Biochemist: Which surface of the DUF2726 domain-containing protein from Alphaproteobacteria does this antibody Fv cover?

Structural biologist: Mainly a short helix, the loop following it, and a neighbouring loop with adjoining strands. All structures and binding effects here are computed, not measured.

Biochemist: The target is: MNKSETRVFAALERAVSEESPRWRVMAQVSLGEILASPNEEAYRAINSKRVDFLLIDEAGMPLHAIEYQGAGHHQGSAAARDAVKREALRRAEIGYIEVMPGDTPSELKGLITKLVAKQKNGSILPA

The starting Fv is: VH: QVQLVETGGGLVQPGGSLRLSCEASEITISKYYMTWVRQAPGKGLEWVSLITLDGNTFLSDSLKGRFTVSRDNSKNTMNLEMNSLRAGDTAVYYCARVLGLGRFLMDVWGQGTTVTVSS VL: AIQLTQSPSSLSASVGDRVTITCQATHDIKKYLNWYQQKPGKAPKLLIYDSNKLHTGVPSRFSGSGFGTTFTFTISSLQPEDIATYFCHQRNSGAIIFGPGTKVEIK

Structure prediction before any mutation:
Amino acid sequence: MNKSETRVFAALERAVSEESPRWRVMAQVSLGEILASPNEEAYRAINSKRVDFLLIDEAGMPLHAIEYQGAGHHQGSAAARDAVKREALRRAEIGYIEVMPGDTPSELKGLITKLVAKQKNGSILPA
Amino acid sequence: QVQLVETGGGLVQPGGSLRLSCEASEITISKYYMTWVRQAPGKGLEWVSLITLDGNTFLSDSLKGRFTVSRDNSKNTMNLEMNSLRAGDTAVYYCARVLGLGRFLMDVWGQGTTVTVSS
Amino acid sequence: AIQLTQSPSSLSASVGDRVTITCQATHDIKKYLNWYQQKPGKAPKLLIYDSNKLHTGVPSRFSGSGFGTTFTFTISSLQPEDIATYFCHQRNSGAIIFGPGTKVEIK
């Protein structure tokens, strides 16, 4: 990870520890390791792709992928770069979220708060 | 052929400790998510723990504080350290490769190692 | 807590019979229900994933169906090598859960 991604990772870890302490944040996660299936053709299409961060629950379930949009985010590259990732994650019902270099720790905490609320309303919860 | 082999099971008294090992051949375990699953005599399967590629560990809530999962990449092994053992921990312990963290499909299993906790 | 139940708990059938096992979840798990076979003294083996998809190398006599809370597993023509306990398994938020198993025997 570069310096900017390391700062975002630390801020996400802090936000998760405060807002949803049973969740964890993983960095530099292979889509193949998240989404693998016995169908090798579909697996090969995503195996080399990565997400910058992944929110996971206390049993390791992938909840949301978070992509850091680097210094060039307004070049429009997010949509072009992400079509395969976005569709694969959508089919797996894993959130796809983009964060920007200017996002503050407080804004990232607010993001986590919203994701926690959405997860409880729209997910299968342990009884 | 890909194989997982568990070792380290045995008879132990309540309150005792054991260390199980899962050694892989023909795969590099650090490239996969790996899990422990146990089965008490005559009972179903129960998830125990997960270790991720970057070494993050997850444990079933009922085992938190007593069990620890780890990986030794140089030996291509995953380990389960079990402390404060109780009669309810008597089971066959399997290691397995997780194919896809989202679906949690366990496509390669070891043959298991038996832990018996008895006075 | 999230639970899976299976029915029947055991059954005996003749070679060639159609066998059906039901798995019920306490909440909606969509398609995310898998089936494993465990032969006596052996480790479990993945048969079916995502409710109805056969794992590589699994004979076509095995099938699955269901969505939401009720799932079925079927052996269209029981063979002697199918003596095993069959477990459903689900993965969702906060849980990795197995059903209690259904033991299948030959008469």

Numbering is sequential along each chain, and binder residues carry VH or VL. How does a design with VH Y33L and VL S93G fare?

Structural biologist: It underperforms the start, our first reference, by far in silico. VH Y33 in CDR-H1 rests against target E33, while VL S93 in CDR-L3 only grazes D57, M61 and their neighbours. The mutant has no reliable placement, so its contacts cannot explain the drop.

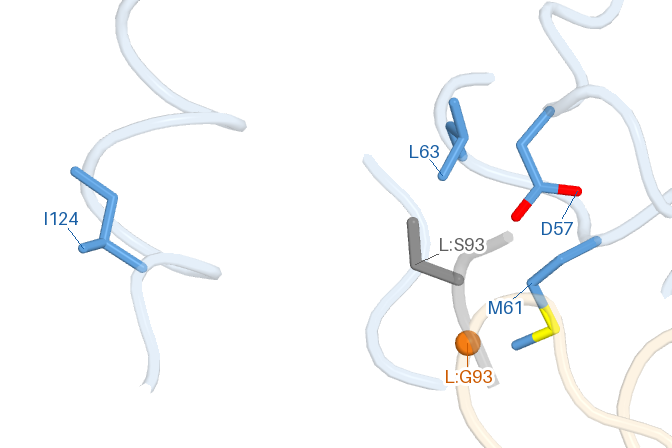
VL S93G near target D57, M61, L63 and I124, with the old side chain gray, the new one orange and the target blue. Each close-up shows one of several predicted models, with close polar atoms joined by dashes; some don't hold up in repeat predictions, and the text doesn't count them.

Biochemist: What about VH R103E with VL H55T?

Structural biologist: This underperforms badly in silico, with no dependable pose. VH R103 in CDR-H3 hydrogen-bonds to the target's L35 backbone, and VL H55 in CDR-L2 lies against P38. Glutamate cannot donate that bond and threonine has less reach, so either could matter.

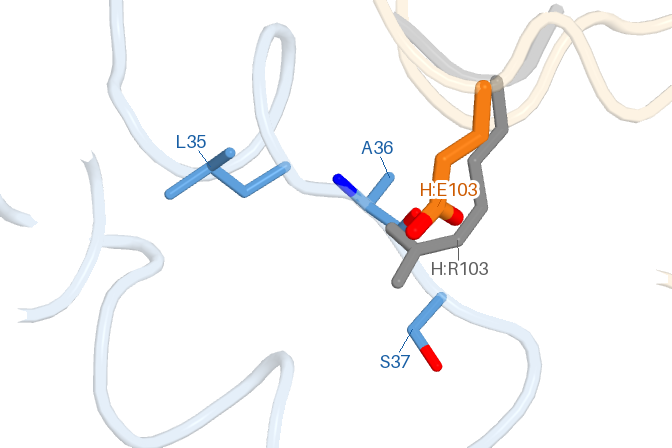
VH R103E beside target L35, A36 and S37.

Biochemist: And VL R91N with VL G94A, both in CDR-L3?

Structural biologist: The pair heavily underperforms in silico. VL R91 hydrogen-bonds to the backbone of target A59 and G60 and leans on M61, while the VL G94 backbone bonds to D57. The mutant's position is uncertain, but asparagine may be too short to replace arginine.

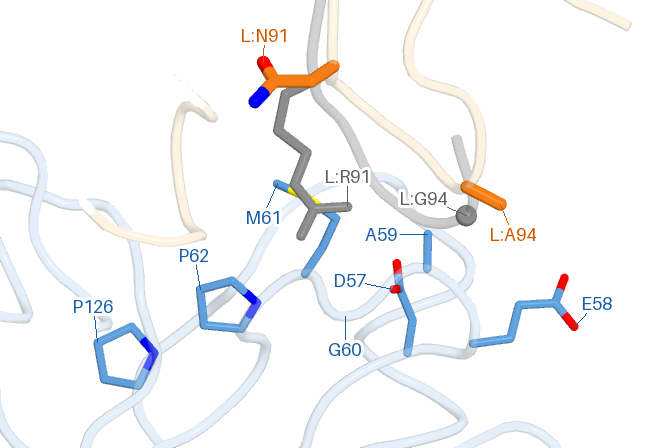
VL R91N and G94A by target D57, A59, G60 and M61.

Biochemist: Suppose VL S93G comes with VH G102A?

Structural biologist: That outperforms in silico, and both mutations enter the reference. VH A102 in CDR-H3 keeps glycine's backbone hydrogen bond to target I34 and adds a nonpolar contact with it. VL G93 merely brushes D57 and M61. The added methyl plausibly helps, though its effect is not isolated.

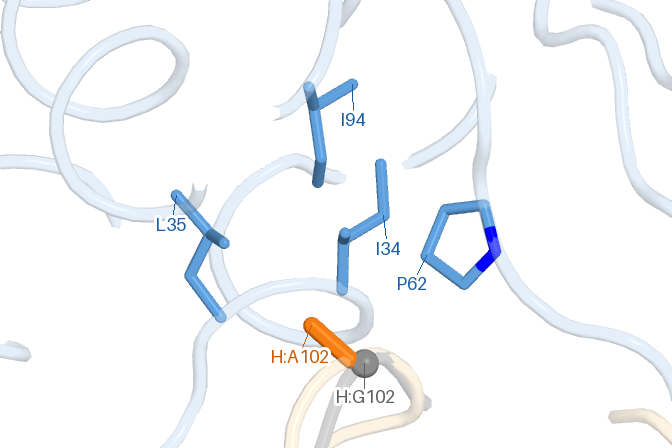
VH G102A near target I34, L35, P62 and I94.

Biochemist: How do VH L101F and VL Y49W do?

Structural biologist: They underperform the new reference by far in silico. VH L101 in CDR-H3 makes backbone hydrogen bonds with target E33 and I34 and nestles against G60 and P62. Framework VL Y49 meets P38. Bulkier rings may crowd these sites, but no trustworthy pose emerges to show it.

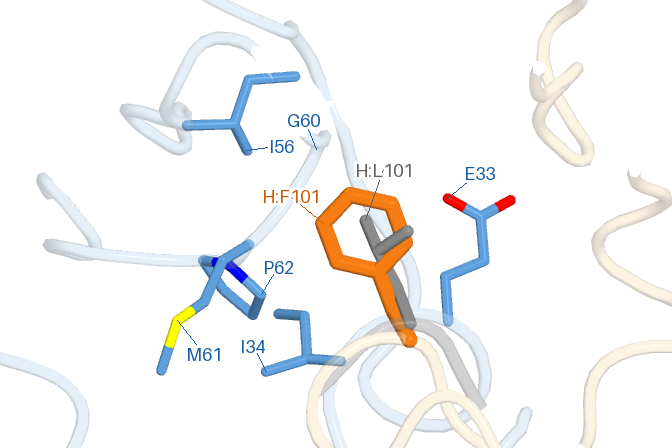
VH L101F among target E33, I34, G60 and P62.

Biochemist: What happens with VH L50Y and VL R91K?

Structural biologist: In silico, the design underperforms severely and finds no convincing placement. VH L50 in CDR-H2 skims target A59 and G60, where tyrosine may not fit. VL R91 contacts M61 in this reference, and lysine keeps its charge but lacks its flat guanidinium group.

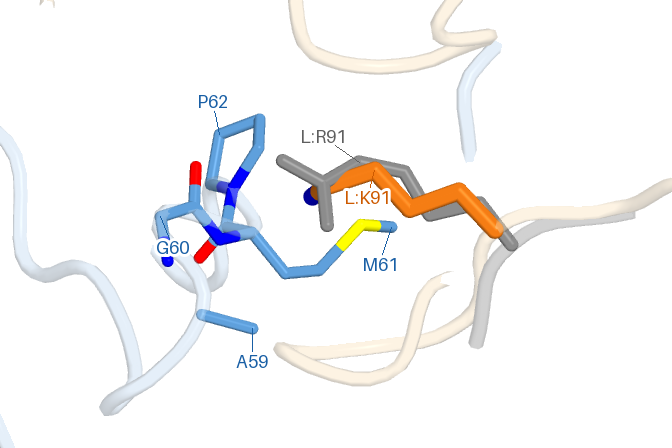
VL R91K, laid onto the earlier pose, near target A59, G60 and M61.

Biochemist: And reverting VH A102G alongside VL K30G?

Structural biologist: It underperforms by a wide margin in silico, with the pose unresolved. The mutations remove the methyl touching target I34 and the CDR-L1 lysine's salt bridge to E93. The start docks with VH G102, so I suspect the salt bridge, though both losses may count.

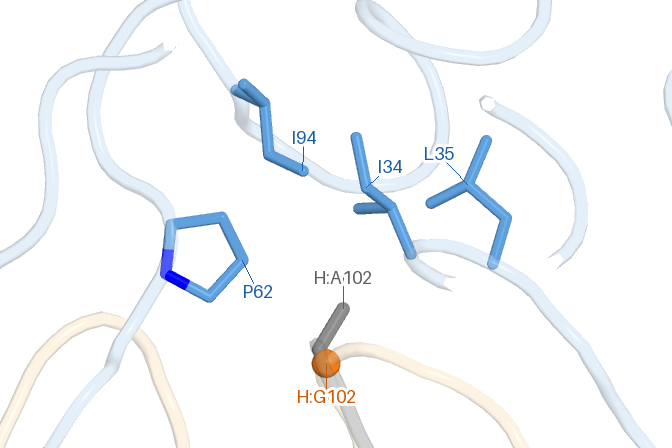
VH A102G, laid onto the earlier pose, near target I34 and P62.

Biochemist: What does VH R103K with VL G94A give?

Structural biologist: A design that greatly underperforms in silico. VH K103 touches target S37 but loses arginine's hydrogen bond to L35. VL A94 keeps the D57 bond and gains contact with E58 and P126, while VL I96 meets A59. The lost bond may outweigh these gains, or alanine may strain CDR-L3.

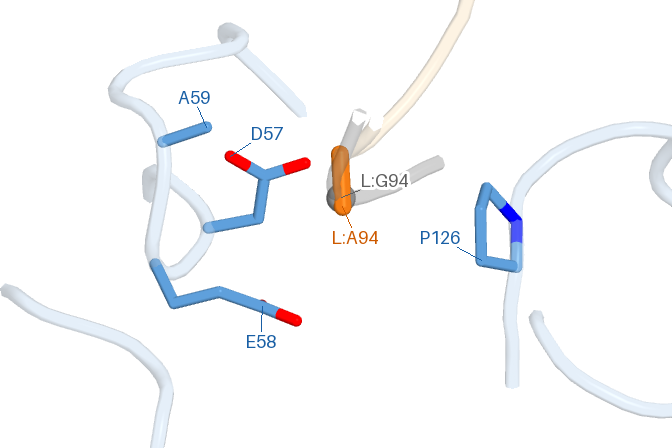
VL G94A beside target D57, E58, A59 and P126.

Biochemist: How about VH L53F with VH L101Y?

Structural biologist: These underperform sharply in silico, and docking is uncertain. VH L53 in CDR-H2 sits against target E33, and VH L101 lies between the helix and P62. Both aromatics at VH 101 accompany large drops, suggesting limited room, although neither comes alone.

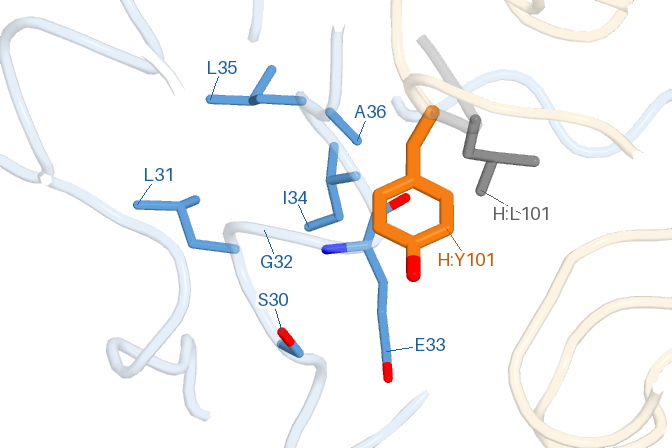
VH L101Y, laid onto the earlier pose, by target E33, I34 and L35.

Biochemist: Take VH F58Y with VL Y49G.

Structural biologist: The result underperforms by far in silico and lacks a credible pose. VH F58 in CDR-H2 spreads across target R24, I56 and E58 through G60, where an added hydroxyl may be hard to bury. Glycine at VL 49 also removes the ring that meets P38.

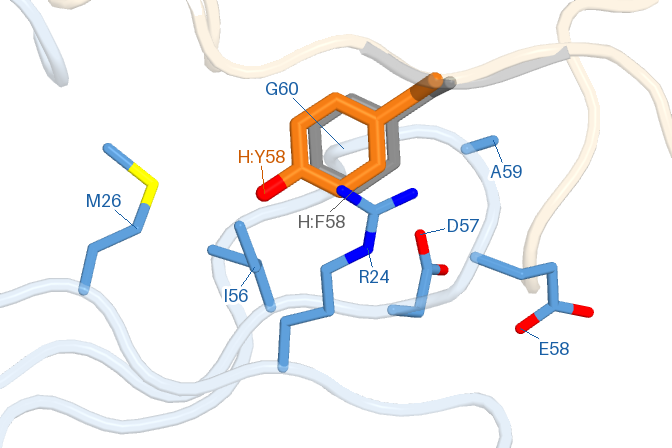
VH F58Y, laid onto the earlier pose, near target R24, I56 and G60.

Biochemist: What of VH L53Y and VH G100Y?

Structural biologist: In silico they underperform markedly. The binder shifts, and VH Y53 trades target E33 for M26 and backbone hydrogen bonds to A27 and Q28. VH Y100 in CDR-H3 presses on L35 and A36, which glycine hardly reaches. Meanwhile VH T57 loses its R24 bond and VH L99 leaves A36 and S37, so the rings may gain contacts by disturbing the fit.

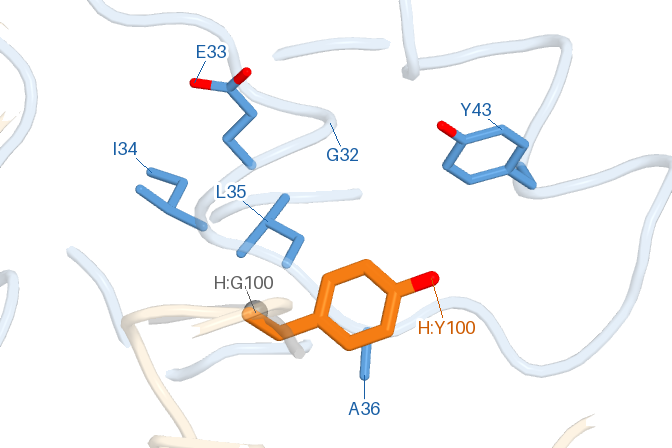
VH G100Y near target E33, I34, L35 and A36.

Biochemist: And VH Y33N with VL Y49L?

Structural biologist: This design outperforms in silico and becomes the reference. VH N33 hydrogen-bonds to the target's E33 backbone in place of tyrosine's packing, while VL L49 has no steady contact. The binder moves, bringing VH K31 and Y32 to target Y43, VH L99 away from A36 through P38, and VH D54 near the like-charged E33. These mixed changes do not clearly explain the gain.

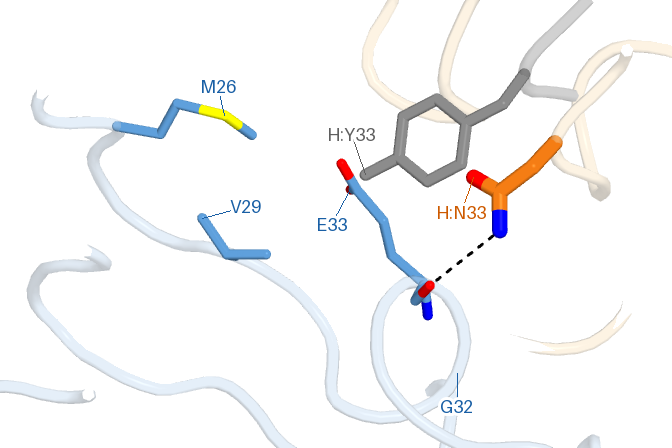
VH Y33N near target M26, G32 and E33.

Biochemist: How do VH D54I and VH N56T, in CDR-H2, compare?

Structural biologist: They underperform in silico. VH I54 removes the like-charge pairing and meets target M26, and VH A102 gains P62. However, VH T56 only grazes R24 and M26, loosening asparagine's contact with M26. The contacts give no clear reason for the decline.

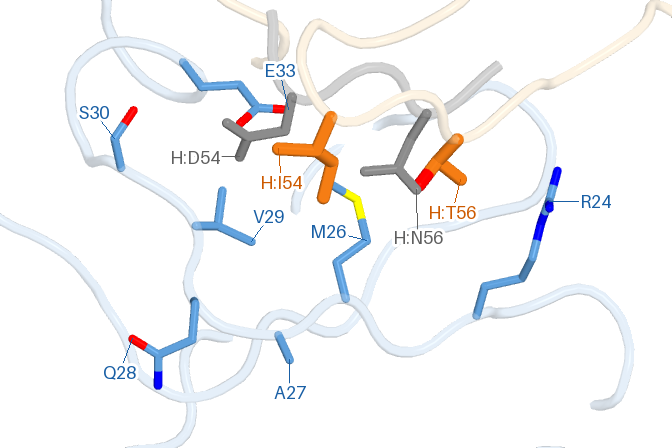
VH D54I and N56T near target R24, M26 and E33.

Biochemist: What if VH N56T comes with VH N33L?

Structural biologist: That combination outperforms in silico, and both are kept. VH L33 swaps the hydrogen bond for packing against target E33, while VH T56 again makes little contact. The binder shifts away from Y43, and VH D54 leaves E33. VH L53 gains a backbone hydrogen bond to E33, VH T52 meets M26, and VH L99 regains A36. This reseating may explain the improvement.

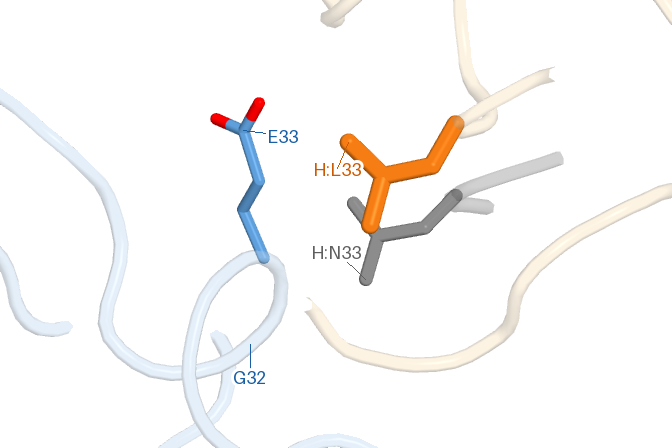
VH N33L beside target G32 and E33.

Biochemist: Which design is best overall?

Structural biologist: That one, which far outperforms the start in silico and has a confidently predicted interface. It carries VH Y33L, N56T and G102A, with VL Y49L and S93G. It includes both mutations of the very first design, so their effect appears to depend on the surrounding residues.

Its sequence is: VH: QVQLVETGGGLVQPGGSLRLSCEASEITISKYLMTWVRQAPGKGLEWVSLITLDGTTFLSDSLKGRFTVSRDNSKNTMNLEMNSLRAGDTAVYYCARVLGLARFLMDVWGQGTTVTVSS VL: AIQLTQSPSSLSASVGDRVTITCQATHDIKKYLNWYQQKPGKAPKLLILDSNKLHTGVPSRFSGSGFGTTFTFTISSLQPEDIATYFCHQRNGGAIIFGPGTKVEIK

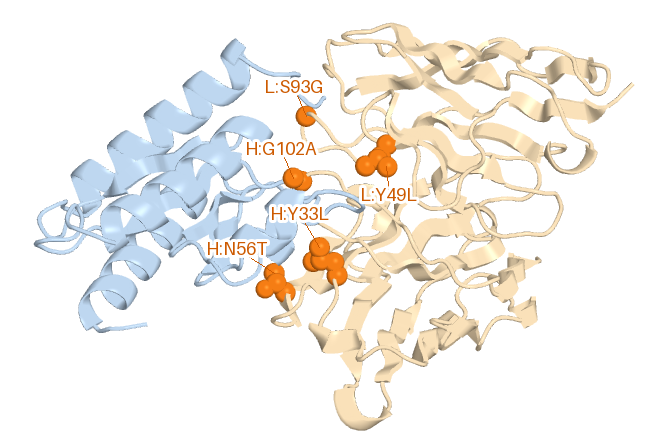
The final complex, with the target pale blue, the binder pale orange and side chains differing from the start as orange spheres.

Biochemist: So what does this target want from a binder?

Structural biologist: The predictions favor compact nonpolar side chains around target E33, I34 and P62: leucines at VH 33, 53 and 101 and alanine at VH 102, with the last three supplying backbone hydrogen bonds. Target P38 takes VH L99, VH L105, VL L49 and VL H55, while the R24 and I56 patch takes the ring of VH F58.

They also favor keeping VL R91 against the backbone of target A59 and G60, and the salt bridges from VL K30 to E93 and VH D61 to R22. They disfavor added aromatic bulk at VH 50, 53, 100 and 101, and replacing VL R91, VL G94 or VH R103, although the last two lack steady contacts in the final model. Since every mutation comes paired, these preferences remain inferences.